# Substitutions in an antibody Fv against a ribbon-helix-helix protein

An arginine on a strand of the target, a ribbon-helix-helix domain-containing protein from Rhodospirillales, stood out in the binding site because both chains of the starting antibody Fv converged on it. The structures and outcomes described here were all computed from models of the interface, and none was measured.

Target sequence: MPPRSKRLSGNATPGESPQIIRNVTVLGQRTSVRLEPEMWDALLDVCRREGRSVHEVCSRIAQAKPPAASLTAAIRVFLLSYFRRAATEQGHARAGHGDGRAGVMERTFPGTPATPLSPPASAVPLPPSS

Starting Fv: VH: QVQLQESGPGLVKPSETLSLTCTVSGFSMGVDESHWVRQAPGKGLEWLGVIPDKGSAIYNTPFTSRLTISVDTSKNQFSLKLSSVTAADTAVYYCAREDLDQEFHWGQGTLVTVSS VL: EIVLTQSPDFQSVTPKEKVTITCRASQSVDDQLHWYQQKPDQSPKLLIKHASTLESGIPSRFSGSGSGTDFTLTINSLEAEDAATYYCQQTKSFPITFGQGTKLEIK

Here is the predicted structure of the unmutated complex.
């Protein structure tokens, strides 16, 4: 998904994905949130799946986070947890995780073009519907 | 590409409730916030409040006792009700949608006159 | 509440001249300061967002600068169609606030 914003953080480090600053209303307070484009995409994906606004999701994260954690750190941990809980052993196997297949590390880095693994040869019978 | 149109009565009697609706096309669920802003004749812009698509409105302090902002996502509409109006509430009322880049997309505005 | 104070309140300007309008915030708004043009009987029109980013479709004679508390809108080589009232707006914190406006007229 292309970025929607032309505004970039002035703190971008050369060779890294630039962070995007957006305002989110968190518990009634306007809050600047600085996240990588991949994190924004993941956060908006969660909002769409859950049928909730980005402002509400970020407010819930702010309420649940440890007091010492920054909001952006808490958002990243939340996103990791959300998608990890959806991961399945079949999903890991399909992605070639943990079985020694070449290229897994390279395919996982953000910004790297995905080269799809060939599907495993799988004899899944076509059962009759009933 | 967001387009907004205010609708509602142009004349309201003192002490009654001013009620306006903003119809939005290009509605972006979960990212934009809906605002109401007004401008009295010959005066500057005054922010009234904001509401996310789901959640509570935030009101400018002078209006907290009289103003209700609500949203109906099934109709792509959000609304303003301002109770106990006086001549001081005569203004052009604008609806606006603010995206995450803080850009306001404004309606045409509608004049509401409070007259006895 | 963040108060935005514009200067001047009014200016009569000869075509082709450079015009400068300032906006000062009572506390830092970082770069979350935007400039609007408003003509009679029209809604506000965004010119500059985030202090210095020109909105698509706005002529390049408009530019913005500043950060924190002091901001400037510049119109290089004023055109007759630029006669309007100009407002700054901050979106850093609620309530959202606007400057009092600067009216430009053409001599």

Binder residues are marked HC (heavy chain) or LC (light chain), and unmarked residues belong to the target. Numbering runs sequentially along each chain and follows no antibody scheme.

At the outset that arginine, Arg30, formed salt bridges with HC Glu33 and HC Glu98, hydrogen-bonded to the backbone of LC Thr91 and lay against LC Phe94. Each step made one substitution in the current lead, the best design up to that point, and was judged against it.

## Step 1: HC Glu33→Met

HC Glu33→Met appeared to leave predicted affinity for the target higher. This CDR-H1 glutamate had paired with Arg30, hydrogen-bonded to Thr25 and rested against His55. Methionine kept only the His55 contact. Elsewhere LC Ile96 came to lie against Arg30, while HC Ile58 left Gly28, and LC Gln32 and the LC Thr91 backbone lost their hydrogen bonds to Asn23.

The lost polar contacts make the gain hard to explain. Possibly, with HC Glu98 already pairing with Arg30, another carboxylate cost more to desolvate than it returned. The variant became the current lead.

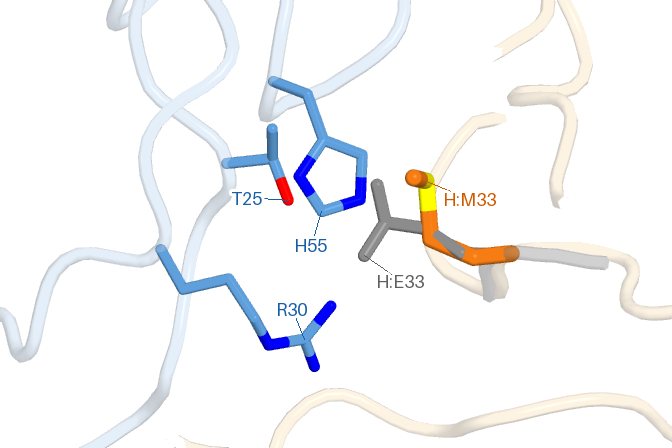
HC Glu33→Met is shown with the old side chain in gray, the new one in orange, and target residues Thr25, Arg30 and His55 in blue. These views use one predicted model apiece and draw its polar contacts as dashes; some don't hold up in repeat predictions, and the text doesn't count them.

## Step 2: HC Leu100→Thr

Carrying HC Leu100→Thr, the binder was predicted to engage the target far less readily. The leucine, in CDR-H3, had leaned on Arg22 while its main chain hydrogen-bonded to that of Asn23. The threonine variant could not be placed reliably on the target. A shorter, more polar side chain may have been unable to cover the aliphatic stem of Arg22. Leucine was retained.

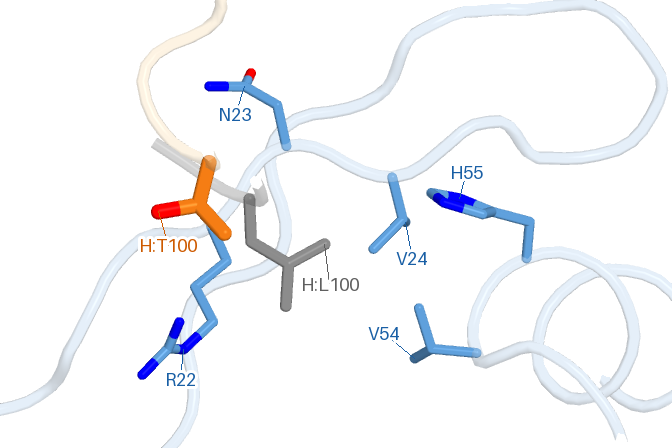
HC Leu100→Thr is shown with target residues Arg22, Asn23, Val24, Val54 and His55.

## Step 3: LC Phe94→His

LC Phe94→His was computed to strongly disfavor complex formation. The CDR-L3 phenylalanine had lain against Arg30, and with histidine no dependable binding geometry emerged. Aromatic faces pair well with arginine, and the smaller, more polar imidazole was plausibly a poorer partner. The substitution was dropped.

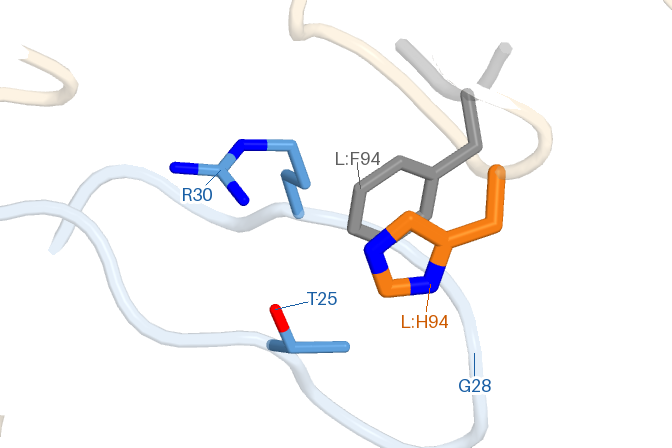
LC Phe94→His is shown with target residues Thr25, Gly28 and Arg30.

## Step 4: HC Gln102→Asn

Once edited by HC Gln102→Asn, the binder was expected to bind less strongly. The CDR-H3 glutamine had rested against Asn23, and asparagine kept that contact while adding a hydrogen bond to the Asn23 backbone. HC Asp101 gained a salt bridge with Arg22, HC Leu100 reached Leu44, and HC Ile58 returned to Gly28.

However, the main-chain bond between HC Leu100 and Asn23 disappeared, as did the contact of LC Ile96 with Arg30. The shorter side chain may have drawn the loop into an arrangement whose new contacts were worth less than the old. The current lead stood.

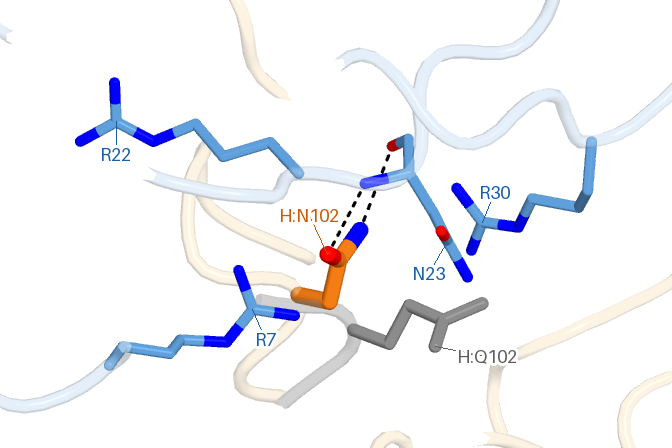
HC Gln102→Asn is shown with target residues Arg7, Arg22, Asn23 and Arg30.

## Step 5: LC Phe94→Glu

LC Phe94→Glu seemed to leave modelled affinity far lower. Glutamate could in principle have paired with Arg30, which the phenyl ring had covered, but the variant gave no trustworthy complex. This suggested that an opposite charge could not replace a broad, flat surface here. Glutamate was not carried forward.

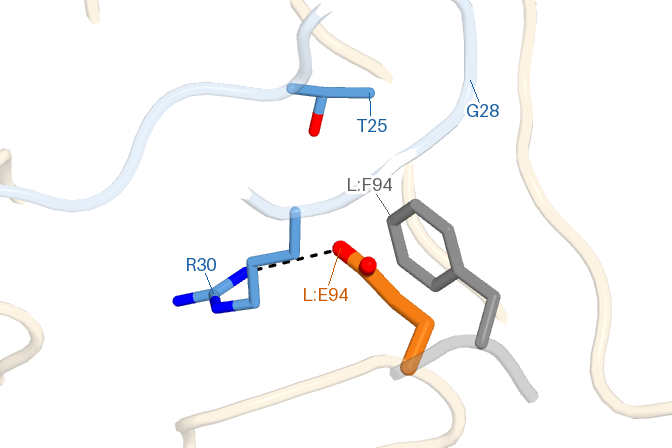
LC Phe94→Glu is shown with target residues Thr25, Gly28 and Arg30.

## Step 6: HC Asp101→Thr

With HC Asp101→Thr, the binder was predicted to bind less readily. The CDR-H3 aspartate had only grazed Ser5, Lys6 and Arg7, and threonine was similarly peripheral to Lys6, Arg7 and Arg22. HC Ile58 regained Gly28. These contacts did not explain the decline, although removing a negative charge near basic residues may have weakened longer-range attraction. Aspartate stayed.

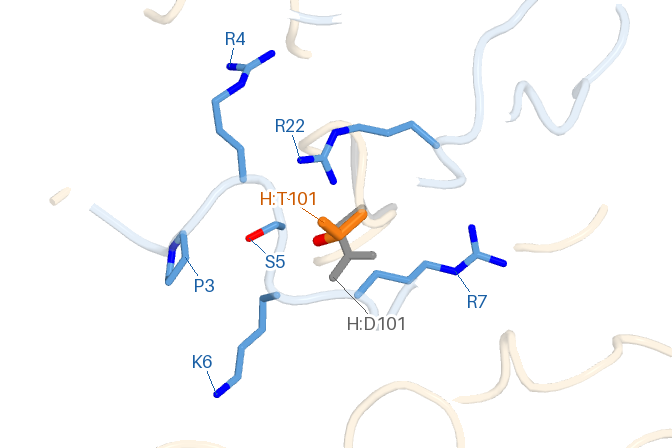
HC Asp101→Thr is shown with target residues Pro3 through Arg7 and Arg22.

## Step 7: HC Val31→Thr

In the models, HC Val31→Thr favored complex formation. This CDR-H1 position hydrogen-bonded to His55 through its backbone both before and after, and the only new contact was that of HC Ile58 with Gly28. Threonine keeps valine's branched shape while exchanging a methyl for a hydroxyl, which may have suited the polar surroundings. The cause remained uncertain, since the Gly28 contact had also appeared in poorer variants. The substitution joined HC Met33 in the current lead.

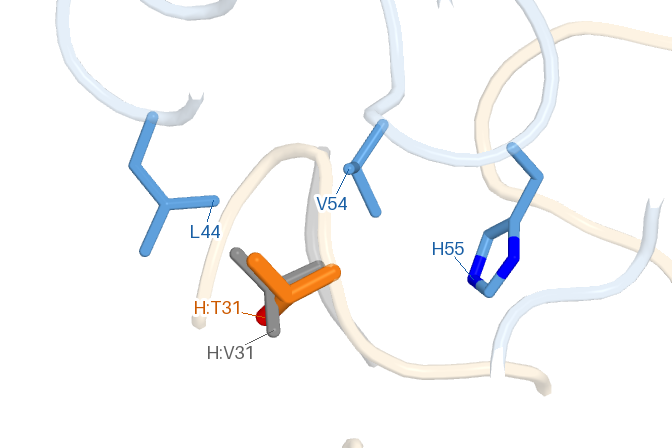
HC Val31→Thr is shown with target residues Leu44, Val54 and His55.

## Step 8: LC Phe94→Tyr

When edited by LC Phe94→Tyr, the binder was predicted to bind more strongly. In the current lead the phenyl ring lay against both Thr25 and Arg30. Tyrosine preserved that packing and added hydrogen bonds to both residues. The gain probably came from supplying a polar group without surrendering the six-membered aromatic ring. Tyrosine was carried forward with HC Thr31 and HC Met33.

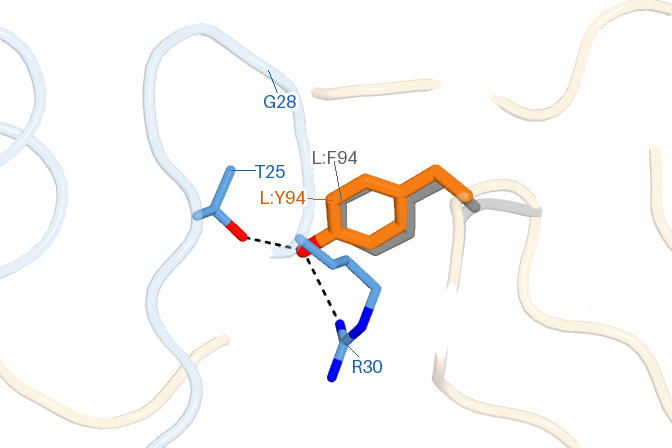
LC Phe94→Tyr is shown with target residues Thr25, Gly28 and Arg30.

## Step 9: HC Asp99→Asn

HC Asp99→Asn appeared to leave predicted affinity about where it was. Neither residue made a lasting contact with the target from this CDR-H3 position, so its charge seemed to matter little. The current lead was unchanged.

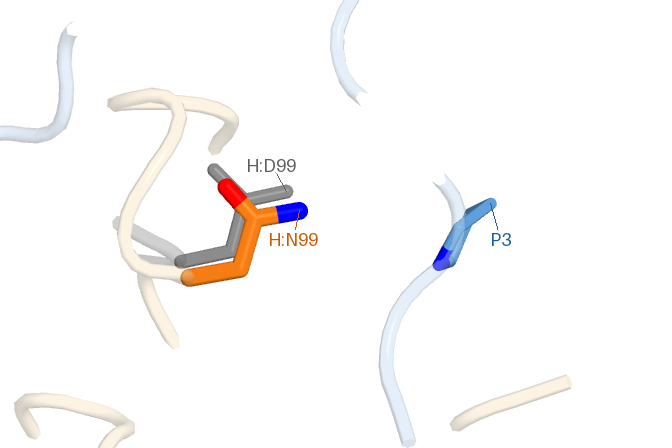
HC Asp99→Asn is shown with target residue Pro3.

## Step 10: LC Gln32→Glu

Bearing LC Gln32→Glu, the binder was expected to bind less readily. The CDR-L1 glutamine had only brushed Asn23 and Ser32, whereas glutamate formed a hydrogen bond to Ser32. That added bond did not account for the result. One possibility is that it failed to repay the cost of placing a new charge beside LC Asp31. Glutamine was kept.

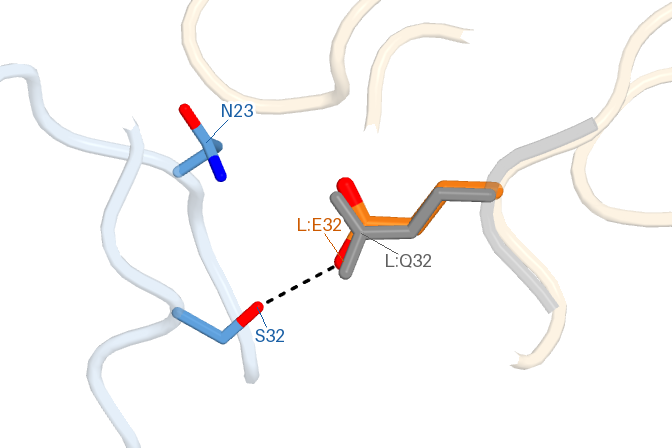
LC Gln32→Glu is shown with target residues Asn23 and Ser32.

## Step 11: LC Thr91→Ile

LC Thr91→Ile was computed to leave complex formation essentially unaffected. This CDR-L3 residue hydrogen-bonded to Arg30 through its backbone, and isoleucine did the same, which probably explained the tolerance. The substitution was not adopted.

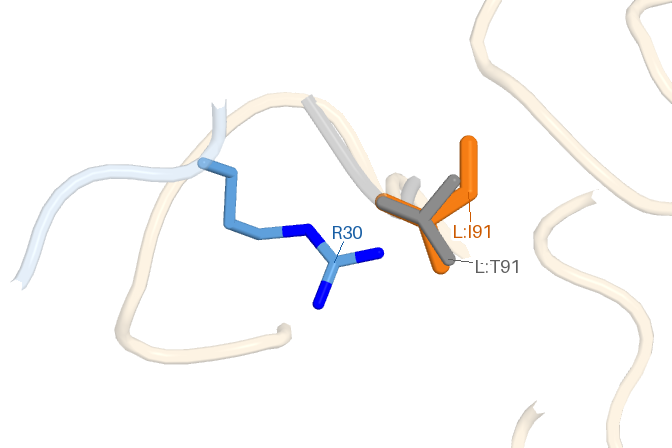
LC Thr91→Ile is shown with target residue Arg30.

## Step 12: HC Gly30→Leu

After HC Gly30→Leu, the binder was predicted to bind about as strongly as before. The main-chain hydrogen bond from this CDR-H1 position to the Val54 backbone persisted, and leucine added packing against Gly51, Arg52 and Ser53. HC Thr31 also met Val54, but HC Lys54 lost its hydrogen bond to the Gly51 backbone. The gains and the loss may have cancelled, and glycine remained.

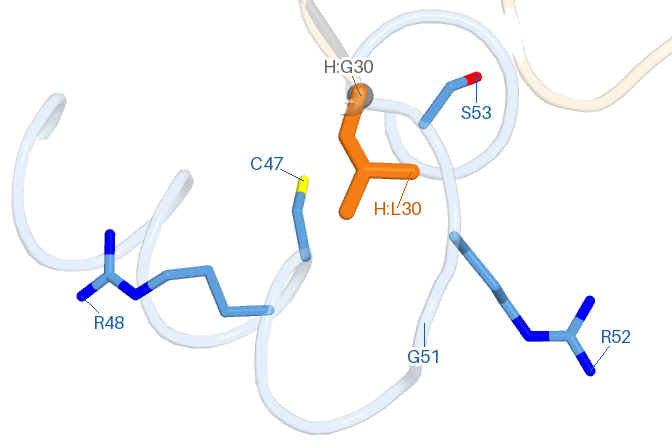
HC Gly30→Leu is shown with target residues Cys47, Arg48, Gly51, Arg52 and Ser53.

## Step 13: HC Gly55→Val

HC Gly55→Val seemed to leave modelled affinity roughly unchanged. The CDR-H2 glycine had made no persistent contact, whereas valine settled against His55 and Glu56, and the binder shifted on the target. The HC Asp32 backbone bonded to His55, HC Met33 met Val24, and HC Pro52 met Thr25.

In exchange, HC Leu100 lost its main-chain bond with Asn23, and LC Tyr94 lost its hydrogen bond to Arg30. The move apparently traded established contacts for others of similar worth, and the current lead was retained.

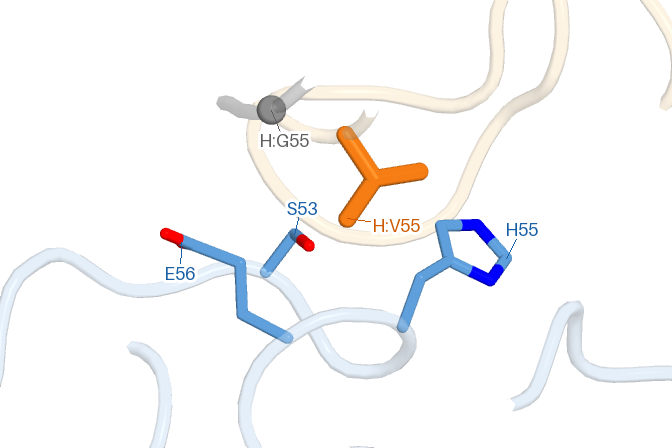
HC Gly55→Val is shown with target residues Ser53, His55 and Glu56.

## Step 14: HC Leu100→Asp

With HC Leu100→Asp in place, the binder was predicted to bind far less readily. Aspartate formed a salt bridge with Arg22, and HC Gln102 gained a hydrogen bond to Asn23. However, the binder moved, and both leucine's packing against Arg22 and its main-chain bond with Asn23 were gone. Together with the threonine result, this implied that the position needed nonpolar bulk more than a complementary charge. The variant was set aside.

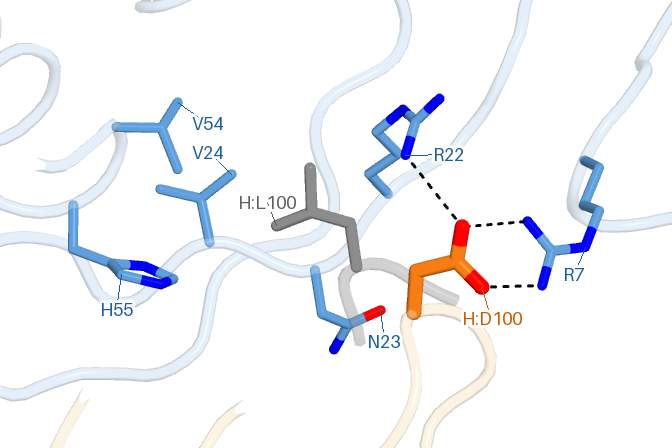
HC Leu100→Asp is shown with target residues Arg7, Arg22, Asn23, Val24, Val54 and His55.

## Step 15: LC Tyr94→Leu

LC Tyr94→Leu was computed to disfavor complex formation sharply. Tyrosine had supplied both packing and hydrogen bonds to Thr25 and Arg30, and the leucine variant found no convincing position on the target. Since phenylalanine had served without a hydroxyl, the loss of the aromatic ring was the likelier cause. Tyrosine was retained.

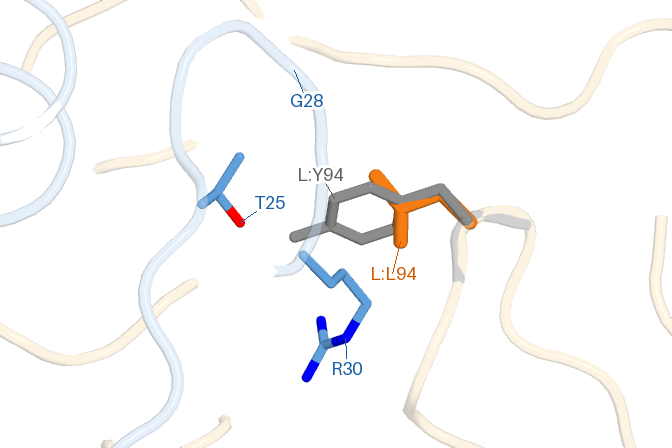
LC Tyr94→Leu is shown laid onto the earlier design's pose, with target residues Thr25, Gly28 and Arg30.

## The final design

The best design overall carried HC Val31→Thr/HC Glu33→Met/LC Phe94→Tyr. Its predicted binding was far better than that of the starting Fv, although its interface was modelled with only moderate confidence.

Final Fv: VH: QVQLQESGPGLVKPSETLSLTCTVSGFSMGTDMSHWVRQAPGKGLEWLGVIPDKGSAIYNTPFTSRLTISVDTSKNQFSLKLSSVTAADTAVYYCAREDLDQEFHWGQGTLVTVSS VL: EIVLTQSPDFQSVTPKEKVTITCRASQSVDDQLHWYQQKPDQSPKLLIKHASTLESGIPSRFSGSGSGTDFTLTINSLEAEDAATYYCQQTKSYPITFGQGTKLEIK

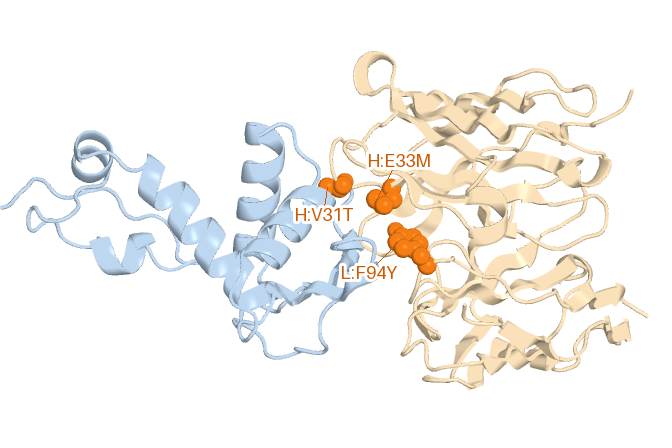
The whole final complex is shown with the target in pale blue, the binder in pale orange, and the side chains that differ from the start as orange spheres.

## What the target wants from a binder

The predictions favored an interface built around the strand residues Arg30 and Arg22. Beside Arg30, LC position 94 called for a six-membered aromatic ring, best of all tyrosine, supported by the HC Glu98 salt bridge, LC Ile96 and the LC Thr91 backbone. Against Arg22, HC position 100 called for leucine's nonpolar bulk, with its main-chain bond to Asn23 in place.

Near the helical residues Val54 and His55, the models preferred methionine to glutamate at HC position 33 and threonine to valine at HC position 31, with the CDR-H1 backbone supplying hydrogen bonds. LC Asp31 and LC His50 held Arg7 but were never varied. Aspartate was favored at HC position 101, and glutamine at HC position 102 and LC position 32. HC positions 30, 55 and 99 and LC position 91 tolerated the substitutions tried without benefiting.

Above all, the predictions argued against replacing the ring at LC position 94 with histidine, leucine or glutamate, and against short polar residues at HC position 100. At both positions, they favored packing against the target's arginine over offering it an acid.